Target, a DUF6966 domain-containing protein from Vibrio: MKNISSIVSEMIELLETYGYFDWAKALKSNVSYMSDSPTEAKSRIVSMYGGMGSLNDIVLHQNGVPNLKDNLRFSELRSELYNICIK

Starting nanobody binder, numbered sequentially along the chain: QVQLQESGGGLVQAGGSLRLSCAASGGTDNIYIMAWFRQAPGKAREFAAGIFVKIGITDYEDSVKGRFTISRDNAKNTMYLQMNSLKPEDTAVYYCAALARDTDPTFPPGMLLPYWGKGTQVTVSS

Structure prediction before any mutation:
């Protein structure tokens, strides 16, 4: 089973590389609950997924051009994180 | 669900050419990115070439630039990879990948999800 911390760490690295610092900070904050309150951490992470303007909508762009490789990787991590958190 | 089917792989001598095809079906209006990855024996799967479908921006890994060309037939929802001047180092399983809006009800609406084909073998003999 993949570790939530490793998934989130890779997602944070991608978000920070592309300048999505508020999203990276939110993930850091929510995952920090994992050791003391895993249920709350997962619930907070799941709440980041939703409609427009949510984690779902992020496309990683650099200088107005999306990165194809990194967007595919980020999408894999995003879907895996969701699956772990809703279980 | 987006489904991807690769074809066109095979055995070719170094210096030769192959054209790979990736036919997409199921929700193809929601595809944002299509790409080719490859996995050589004992190595991690790596990006080779890709296209942002709606605006036509392409990108290539340095090792294939100038030799590989990505193109798309919009009427057939099919992406192609023309591979010229093939080298033994290009030997790999080539995978088609897509990034598309979520049509899977187990995910939140509108989520961008990755889809993968089963792969096609390319073998370049010296």
């Amino acid at each position: 089973m993949k570790n939530i911390s490793s998934i989130v760490s890779e997602m944070i690295e991608l978000l920070e590389t592309y300048g999505y610092f508020d999203w990276a900070k939110a993930l850091k904050s929510n995952v920090s609950y994992m050791s003391d309150s895993p249920t709350e951490a997962k619930s907070r992470i799941v709440s980041m997924y939703g409609g427009m303007g949510s984690l779902n909508d992020i496309v990683l762009h650099q200088n107005g051009v999306p990165n194809l490789k990194d967007n595919l990787r980020f999408s894999e991590l995003r879907s895996e994180l969701y699956n772990i958190c809703i279980k | 669900q987006v489904q991807l089917q690769e074809s066109g792989g095979g055995l070719v001598q170094a210096g030769g050419s192959l054209r790979l095809s990736c036919a997409a079906s199921g929700g193809t209006d929601n595809i944002y990115i299509m790409a080719w990855f490859r996995q050589a024996p004992g190595k991690a799967r790596e990006f080779a070439a890709g296209i942002f479908v709606k605006i036509g921006i392409t990108d290539y890994e340095d090792s294939v630039k100038g030799r590989f060309t990505i193109s798309r037939d919009n009427a057939k929802n099919t992406m192609y990879l023309q591979m010229n001047s093939l080298k033994p180092e290009d030997t790999a399983v080539y995978y088609c990948a897509a990034l598309a809006r979520d049509t899977d009800p187990t995910f939140p609406p509108g989520m961008l999800l990755p889809y993968w084909g089963k792969g096609t073998q390319v073998t370049v003999s010296s």

All structures and changes in binding here are predictions, not measurements.

## Variant 1

Which label fits the binder replacements I33Q, D59T and R101K: beneficial, detrimental or neutral?

Prediction: Detrimental. The starting design remains the incumbent, the best so far. Its Ile33 rests against target Leu68 and Leu72, Asp59 grazes Leu68, and Arg101 forms a salt bridge with target Asp57. A polar glutamine may suit those leucines poorly, but the variant cannot be placed reliably.

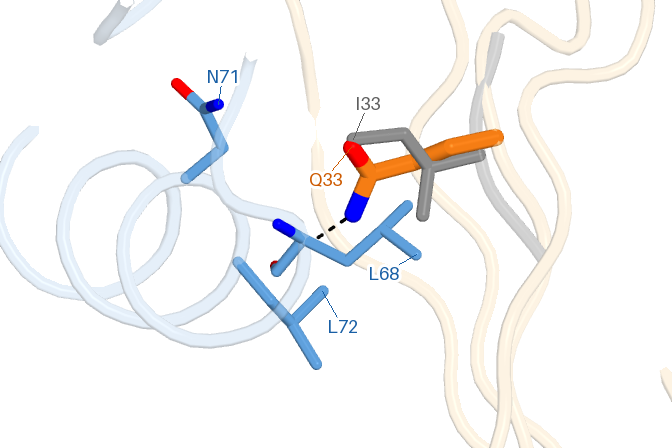
I33Q near target Leu68, Asn71 and Leu72, with the old side chain gray, the new orange and target residues blue. Throughout, dashed lines are the polar contacts of just the one model drawn; the discussion ignores those that don't recur across predictions.

## Variant 2

Is binding impaired by A35I and F107Y?

Prediction: Not at all; it's enhanced, and both carry forward. In CDR1, Ala35 hardly reaches target Leu72, whereas the larger isoleucine meets both Leu68 and Leu72. In CDR3, Tyr107 keeps a ring against target Tyr82 and trades packing with Ser79 and Asn83 for a hydrogen bond to Asn83. Either replacement could be responsible.

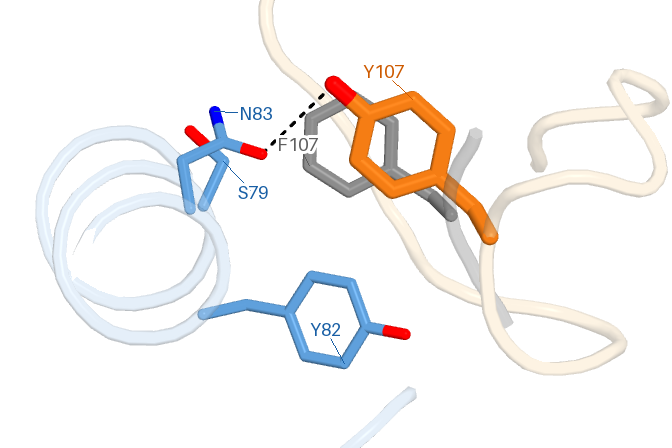
F107Y beside target Ser79, Tyr82 and Asn83.

## Variant 3

Is the variant with I33Y and M111F worth synthesizing for tighter binding?

Prediction: No, it probably binds far worse. The incumbent's Ile33 contacts target Leu68 and Asn71, while its Met111 nestles among target Tyr49, Asn56, Arg78 and Ser79. Rigid rings may fit these spaces badly, though no dependable pose emerges.

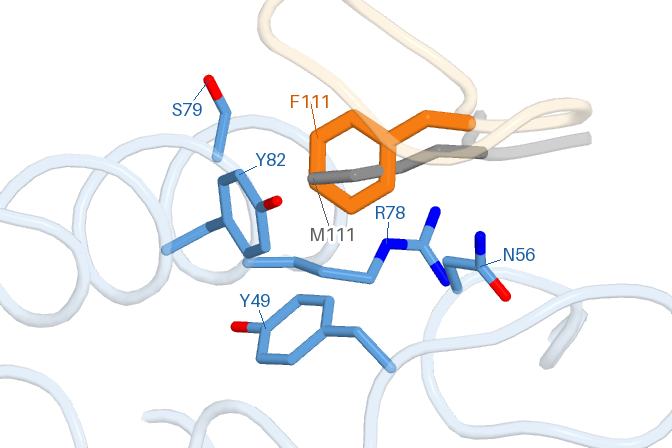
M111F among target Tyr49, Asn56, Arg78 and Ser79.

## Variant 4

After Y32V, I57V and Y107I, does the binder attach better?

Prediction: No, it attaches less well. Binder Tyr32 and Ile57 have little target contact to lose, so suspicion falls on Y107I, which removes the ring against target Tyr82 and the hydroxyl available to Asn83. The new arrangement is uncertain.

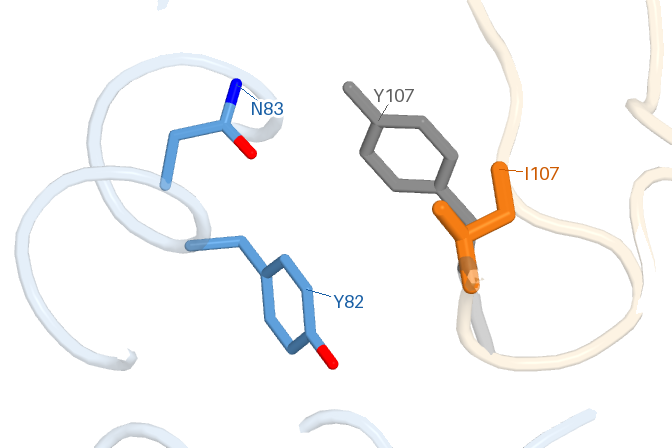
Y107I beside target Tyr82 and Asn83.

## Variant 5

Do I35T and M111L make a stronger binder than the incumbent?

Prediction: No, a much weaker one. Threonine offers target Leu68 and Leu72 less hydrophobic surface than isoleucine, and branched leucine may lack methionine's reach toward target Tyr49 and Asn56. Without a trustworthy pose, both remain inferences.

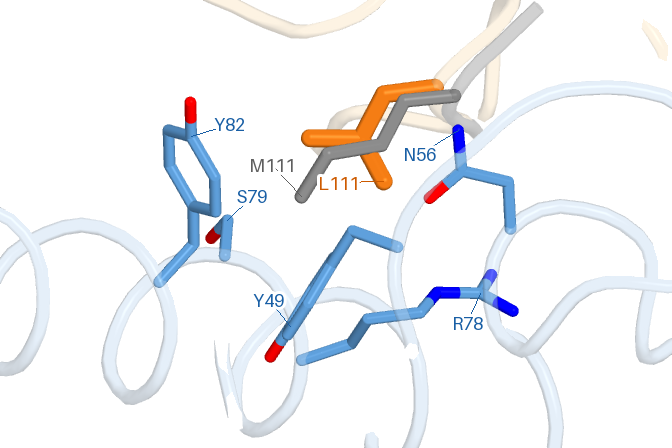
M111L among target Tyr49, Asn56, Arg78 and Ser79.

## Variant 6

Are A97F and T106W bad news for binding?

Prediction: Yes, binding suffers. The new rings turn glancing contacts into packing, Phe97 against target Leu72 and Trp106 against Ile86 instead of Tyr82. However, binder Ile35 loses target Leu72, and binder Leu99 loses Asn71. Despite some gains elsewhere, the added bulk may disturb the existing fit.

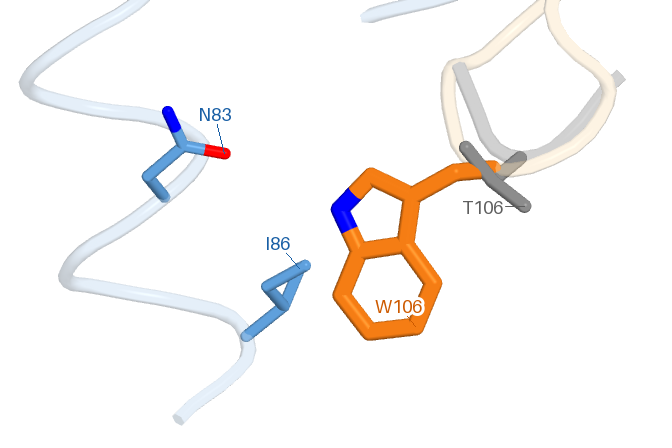
T106W near target Asn83 and Ile86.

## Variant 7

Are F52V and Y107L beneficial, detrimental or neutral?

Prediction: Neutral, so the incumbent stays. Binder Phe52 spans target Pro66, Asn67 and Leu68, while valine retains only Pro66. Leu107 merely brushes target Tyr82 and lacks the hydrogen bond to Asn83. These thinner contacts do not explain the tie.

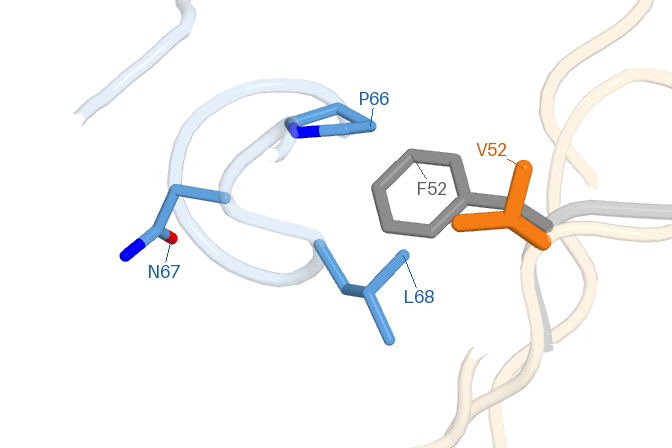
F52V beside target Pro66, Asn67 and Leu68.

## Variant 8

Do F52L, T106S and L112P impair binding?

Prediction: No, they enhance it, and all join the incumbent. Leu52 still covers target Pro66 and Leu68, and Ser106, like threonine, only skims target Tyr82. Pro112 lies against target Arg78, giving up leucine's backbone hydrogen bonds to Asn56 and Arg78. Binder Tyr107 gains packing with target Ser79 and Asn83, although the Arg101 salt bridge to target Asp57 disappears. Proline may compensate by stiffening CDR3 in a useful shape.

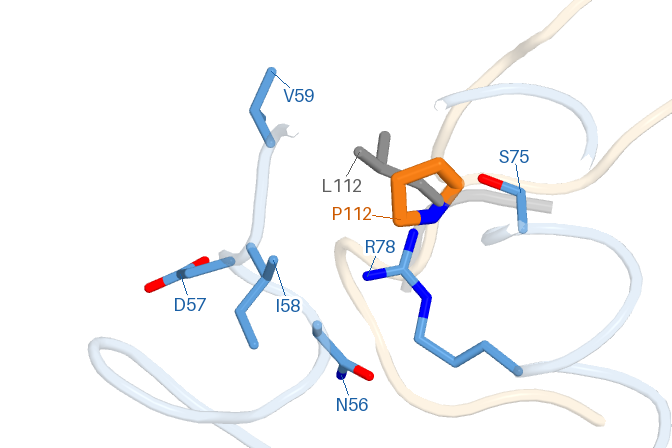
L112P near target Asn56, Asp57, Ser75 and Arg78.

## Variant 9

If tighter binding is the goal, are N30S, I35A and P114V worth making?

Prediction: Yes, likely worth it; this becomes the incumbent. Val114 keeps proline's contacts with target Ser75 and Glu76 and adds Leu72. Binder Ile33 also reaches that leucine, perhaps offsetting the return to small Ala35, and binder Arg45 gains a salt bridge to Glu76. Position 30 makes no lasting contact before or after.

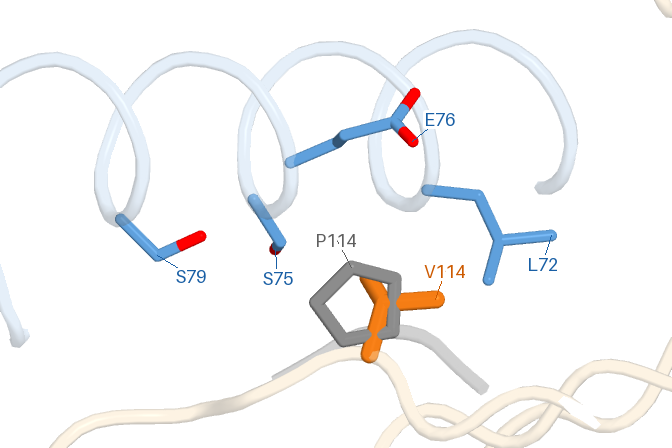
P114V beside target Leu72, Ser75 and Glu76.

## Variant 10

Does the binder hold the target better after R101K, S106V and M111Q?

Prediction: No, far less well. Gln111 hydrogen-bonds to target Asn56 but loses methionine's packing with Tyr49 and Ser79, suggesting that an amide substitutes poorly for a nonpolar chain here. Binder positions 101 and 106 touch the target lightly at most, with either residue.

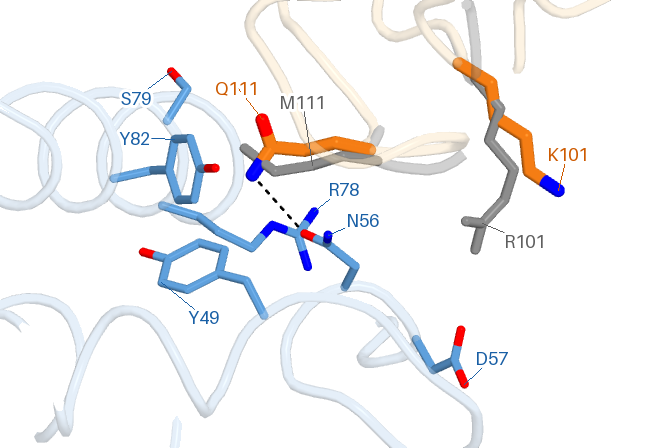
M111Q and R101K near target Tyr49, Asn56, Asp57 and Ser79.

## Variant 11

Is the variant with Y32R and I55T a stronger binder than the incumbent?

Prediction: No, equivalent, and it is not kept. Neither position engages the target steadily before or after, which probably explains why such different chemistry is tolerated.

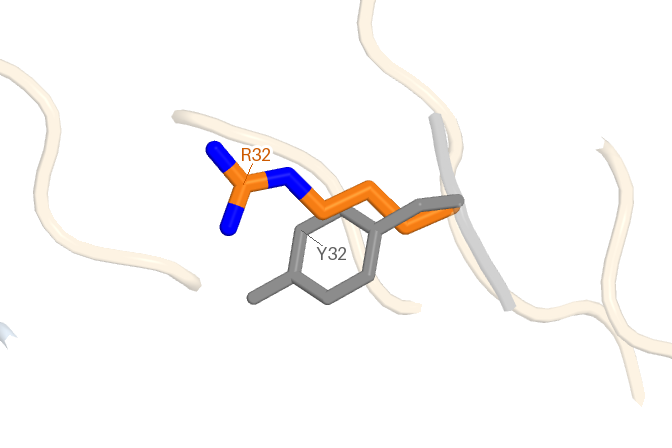
Y32R, with no target residue close enough to draw.

## Variant 12

Do D59N, Y107H and P112V spell trouble for binding?

Prediction: Yes, binding suffers badly. Asn59 gains a hydrogen bond to the backbone of target Leu68. But His107 loses tyrosine's hold on target Ser79, Tyr82 and Asn83, and Val112 only grazes target Asn56 and Arg78, where proline sits snugly. The CDR3 losses plausibly outweigh the gain.

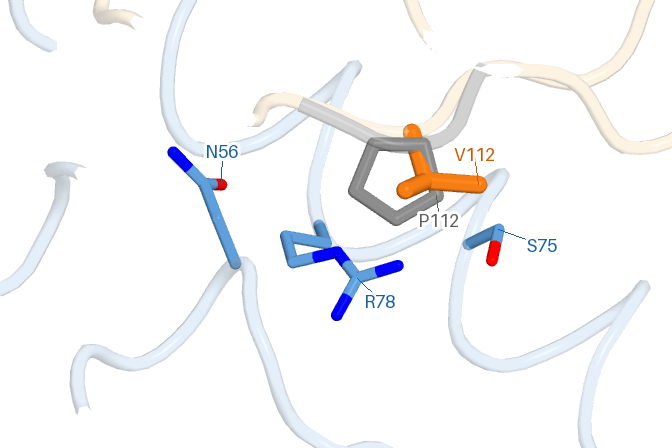
P112V near target Asn56, Ser75 and Arg78.

## Variant 13

How would you label D104S with L113V: beneficial, detrimental or neutral?

Prediction: Neutral, leaving the incumbent in place. Binder position 104 still has no stable partner on the target, and valine at 113 brushes target Ser79 as leucine does. Neither side chain seems to contribute much.

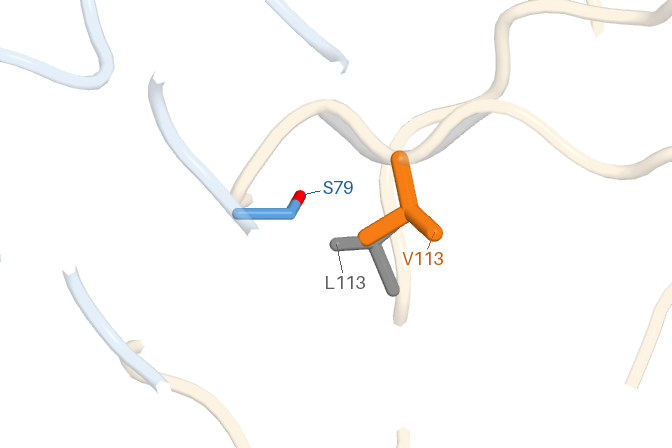
L113V beside target Ser79.

## Variant 14

Is binding impaired by D104S and P105G?

Prediction: Yes, impaired. Neither position contacts the target steadily, yet the binder shifts, its Tyr107 losing packing with target Ser79 and Tyr82 and its Arg45 losing the salt bridge to Glu76. Since D104S is tolerated in variant 13, the likelier cause is flexible glycine loosening a loop that proline braces.

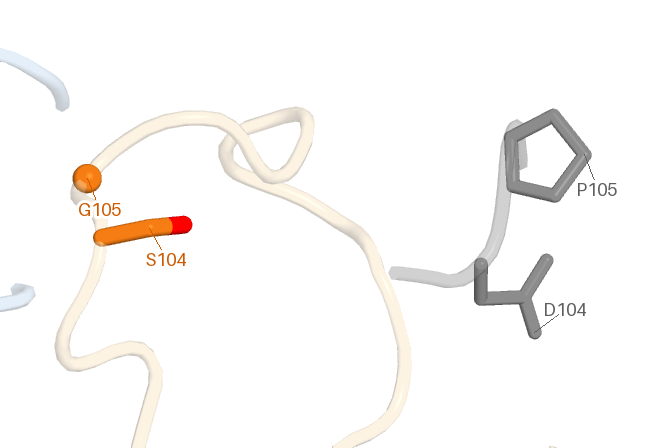
D104S and P105G, with the old binder overlaid on the new pose and no target residue near enough to draw.

## Variant 15

Is a variant with L99I, P108R and L113V worth synthesizing for a tighter grip?

Prediction: No, it probably binds much worse. Ile99 extends from target Asn71 to Leu72 and Ser75, and Arg108 adds a hydrogen bond to the backbone of target Tyr49. Binder Tyr107, however, loses target Tyr82. Removing proline may distort the loop; the contacts alone hardly explain so large a drop.

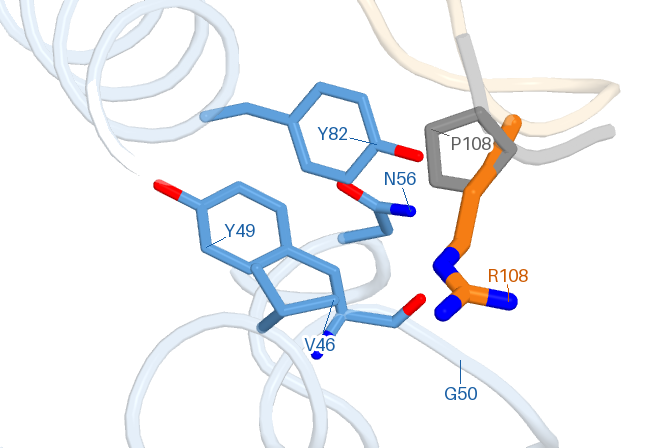
P108R near target Tyr49, Gly50 and Tyr82.

## Variant 16

With L52F, Y107V and L113V, does the binder attach better than before?

Prediction: No, much less well. Phe52 meets target Pro66 and Leu68 as leucine does, and position 113 stays marginal. Short Val107 loses tyrosine's contacts with target Ser79, Tyr82 and Asn83, making it the leading suspect.

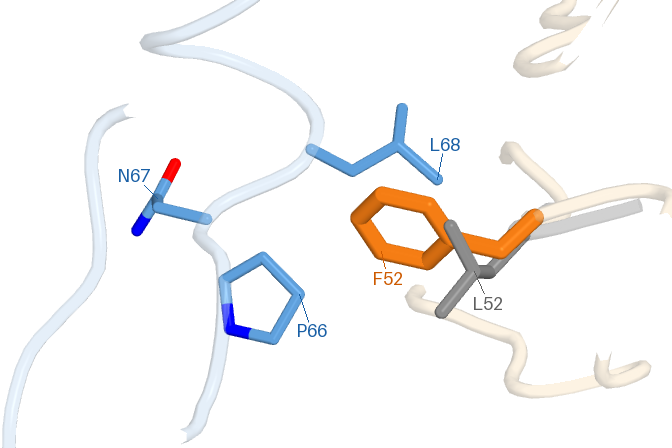
L52F beside target Pro66, Asn67 and Leu68.

## Variant 17

Do G50M, D59G and L99Q yield a stronger binder than the incumbent?

Prediction: No, a far weaker one. Binder Gly50 and Asp59 skirt target Leu68, and Leu99 leans on target Asn71. Methionine might crowd the interface and glutamine might weaken its packing, but with no credible pose the cause stays open.

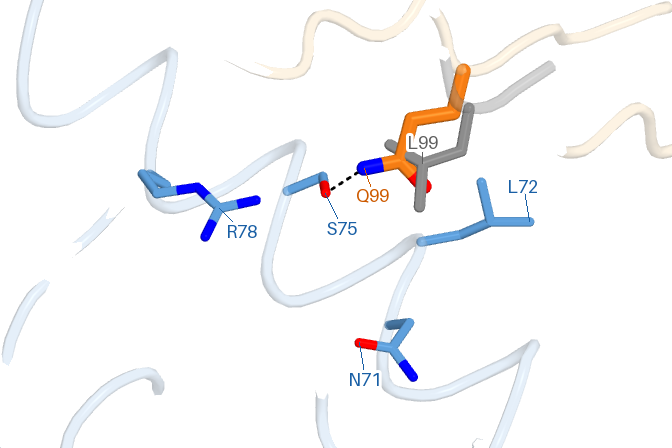
L99Q near target Asn71, Leu72 and Ser75.

## Variant 18

Frankly, are P108L, M111F and P112D bad news for binding?

Prediction: Yes, binding suffers greatly. Leu108 adds contact with target Tyr49, and Phe111 with Arg78 and Tyr82, but wider contact need not mean better fit. Asp112 gives up proline's packing with target Asn56 and Arg78 without forming a salt bridge. Losing both prolines may also slacken CDR3.

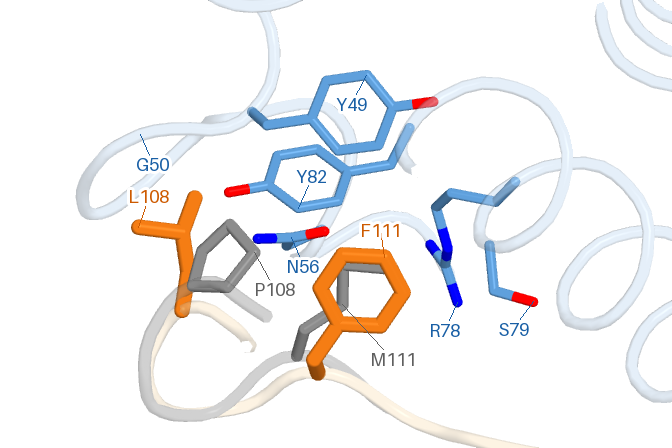
M111F and P108L among target Tyr49, Asn56, Arg78 and Tyr82.

## What the target wants

The best design is variant 9, predicted to bind far better than the start: QVQLQESGGGLVQAGGSLRLSCAASGGTDSIYIMAWFRQAPGKAREFAAGILVKIGITDYEDSVKGRFTISRDNAKNTMYLQMNSLKPEDTAVYYCAALARDTDPSYPPGMPLVYWGKGTQVTVSS

It carries N30S, F52L, T106S, F107Y, L112P and P114V.

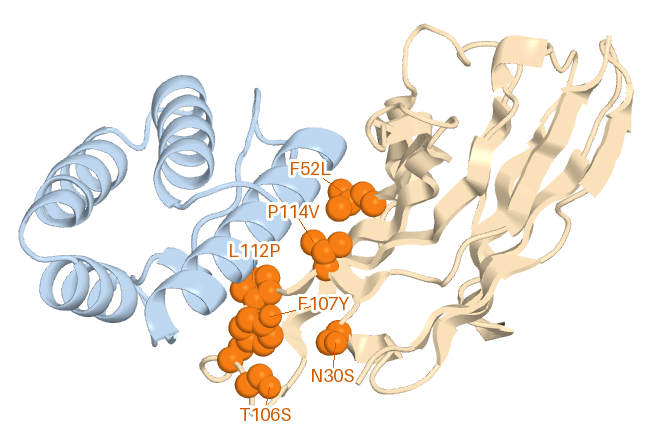
The final complex, with the target pale blue, the binder pale orange and side chains that differ from the start as orange spheres.

The predictions favor an interface led by CDR3. Binder Tyr107 supplies a ring for target Tyr82 and a hydrogen bond to Asn83, while flexible, nonpolar Met111 fits against target Tyr49, Asn56 and Ser79. Compact Pro112 and Val114 cover target Arg78 and the surface around Leu72, Ser75 and Glu76. Hydrophobic binder residues Ile33, Phe37 and Leu52 meet the patch of target Pro66, Leu68 and Leu72, and binder Arg45 and Glu61 pair with target Glu76 and Lys69.

The predictions disfavor replacing binder Met111, removing the prolines at 105, 108 or 112, and adding bulk at 97 and 106 together. Variants that replace Tyr107 also fare worse, apart from a tie with leucine. Because the replacements come in groups, each preference is an inference, but together they favor preserving the shape and fit of CDR3 over simply adding contacts.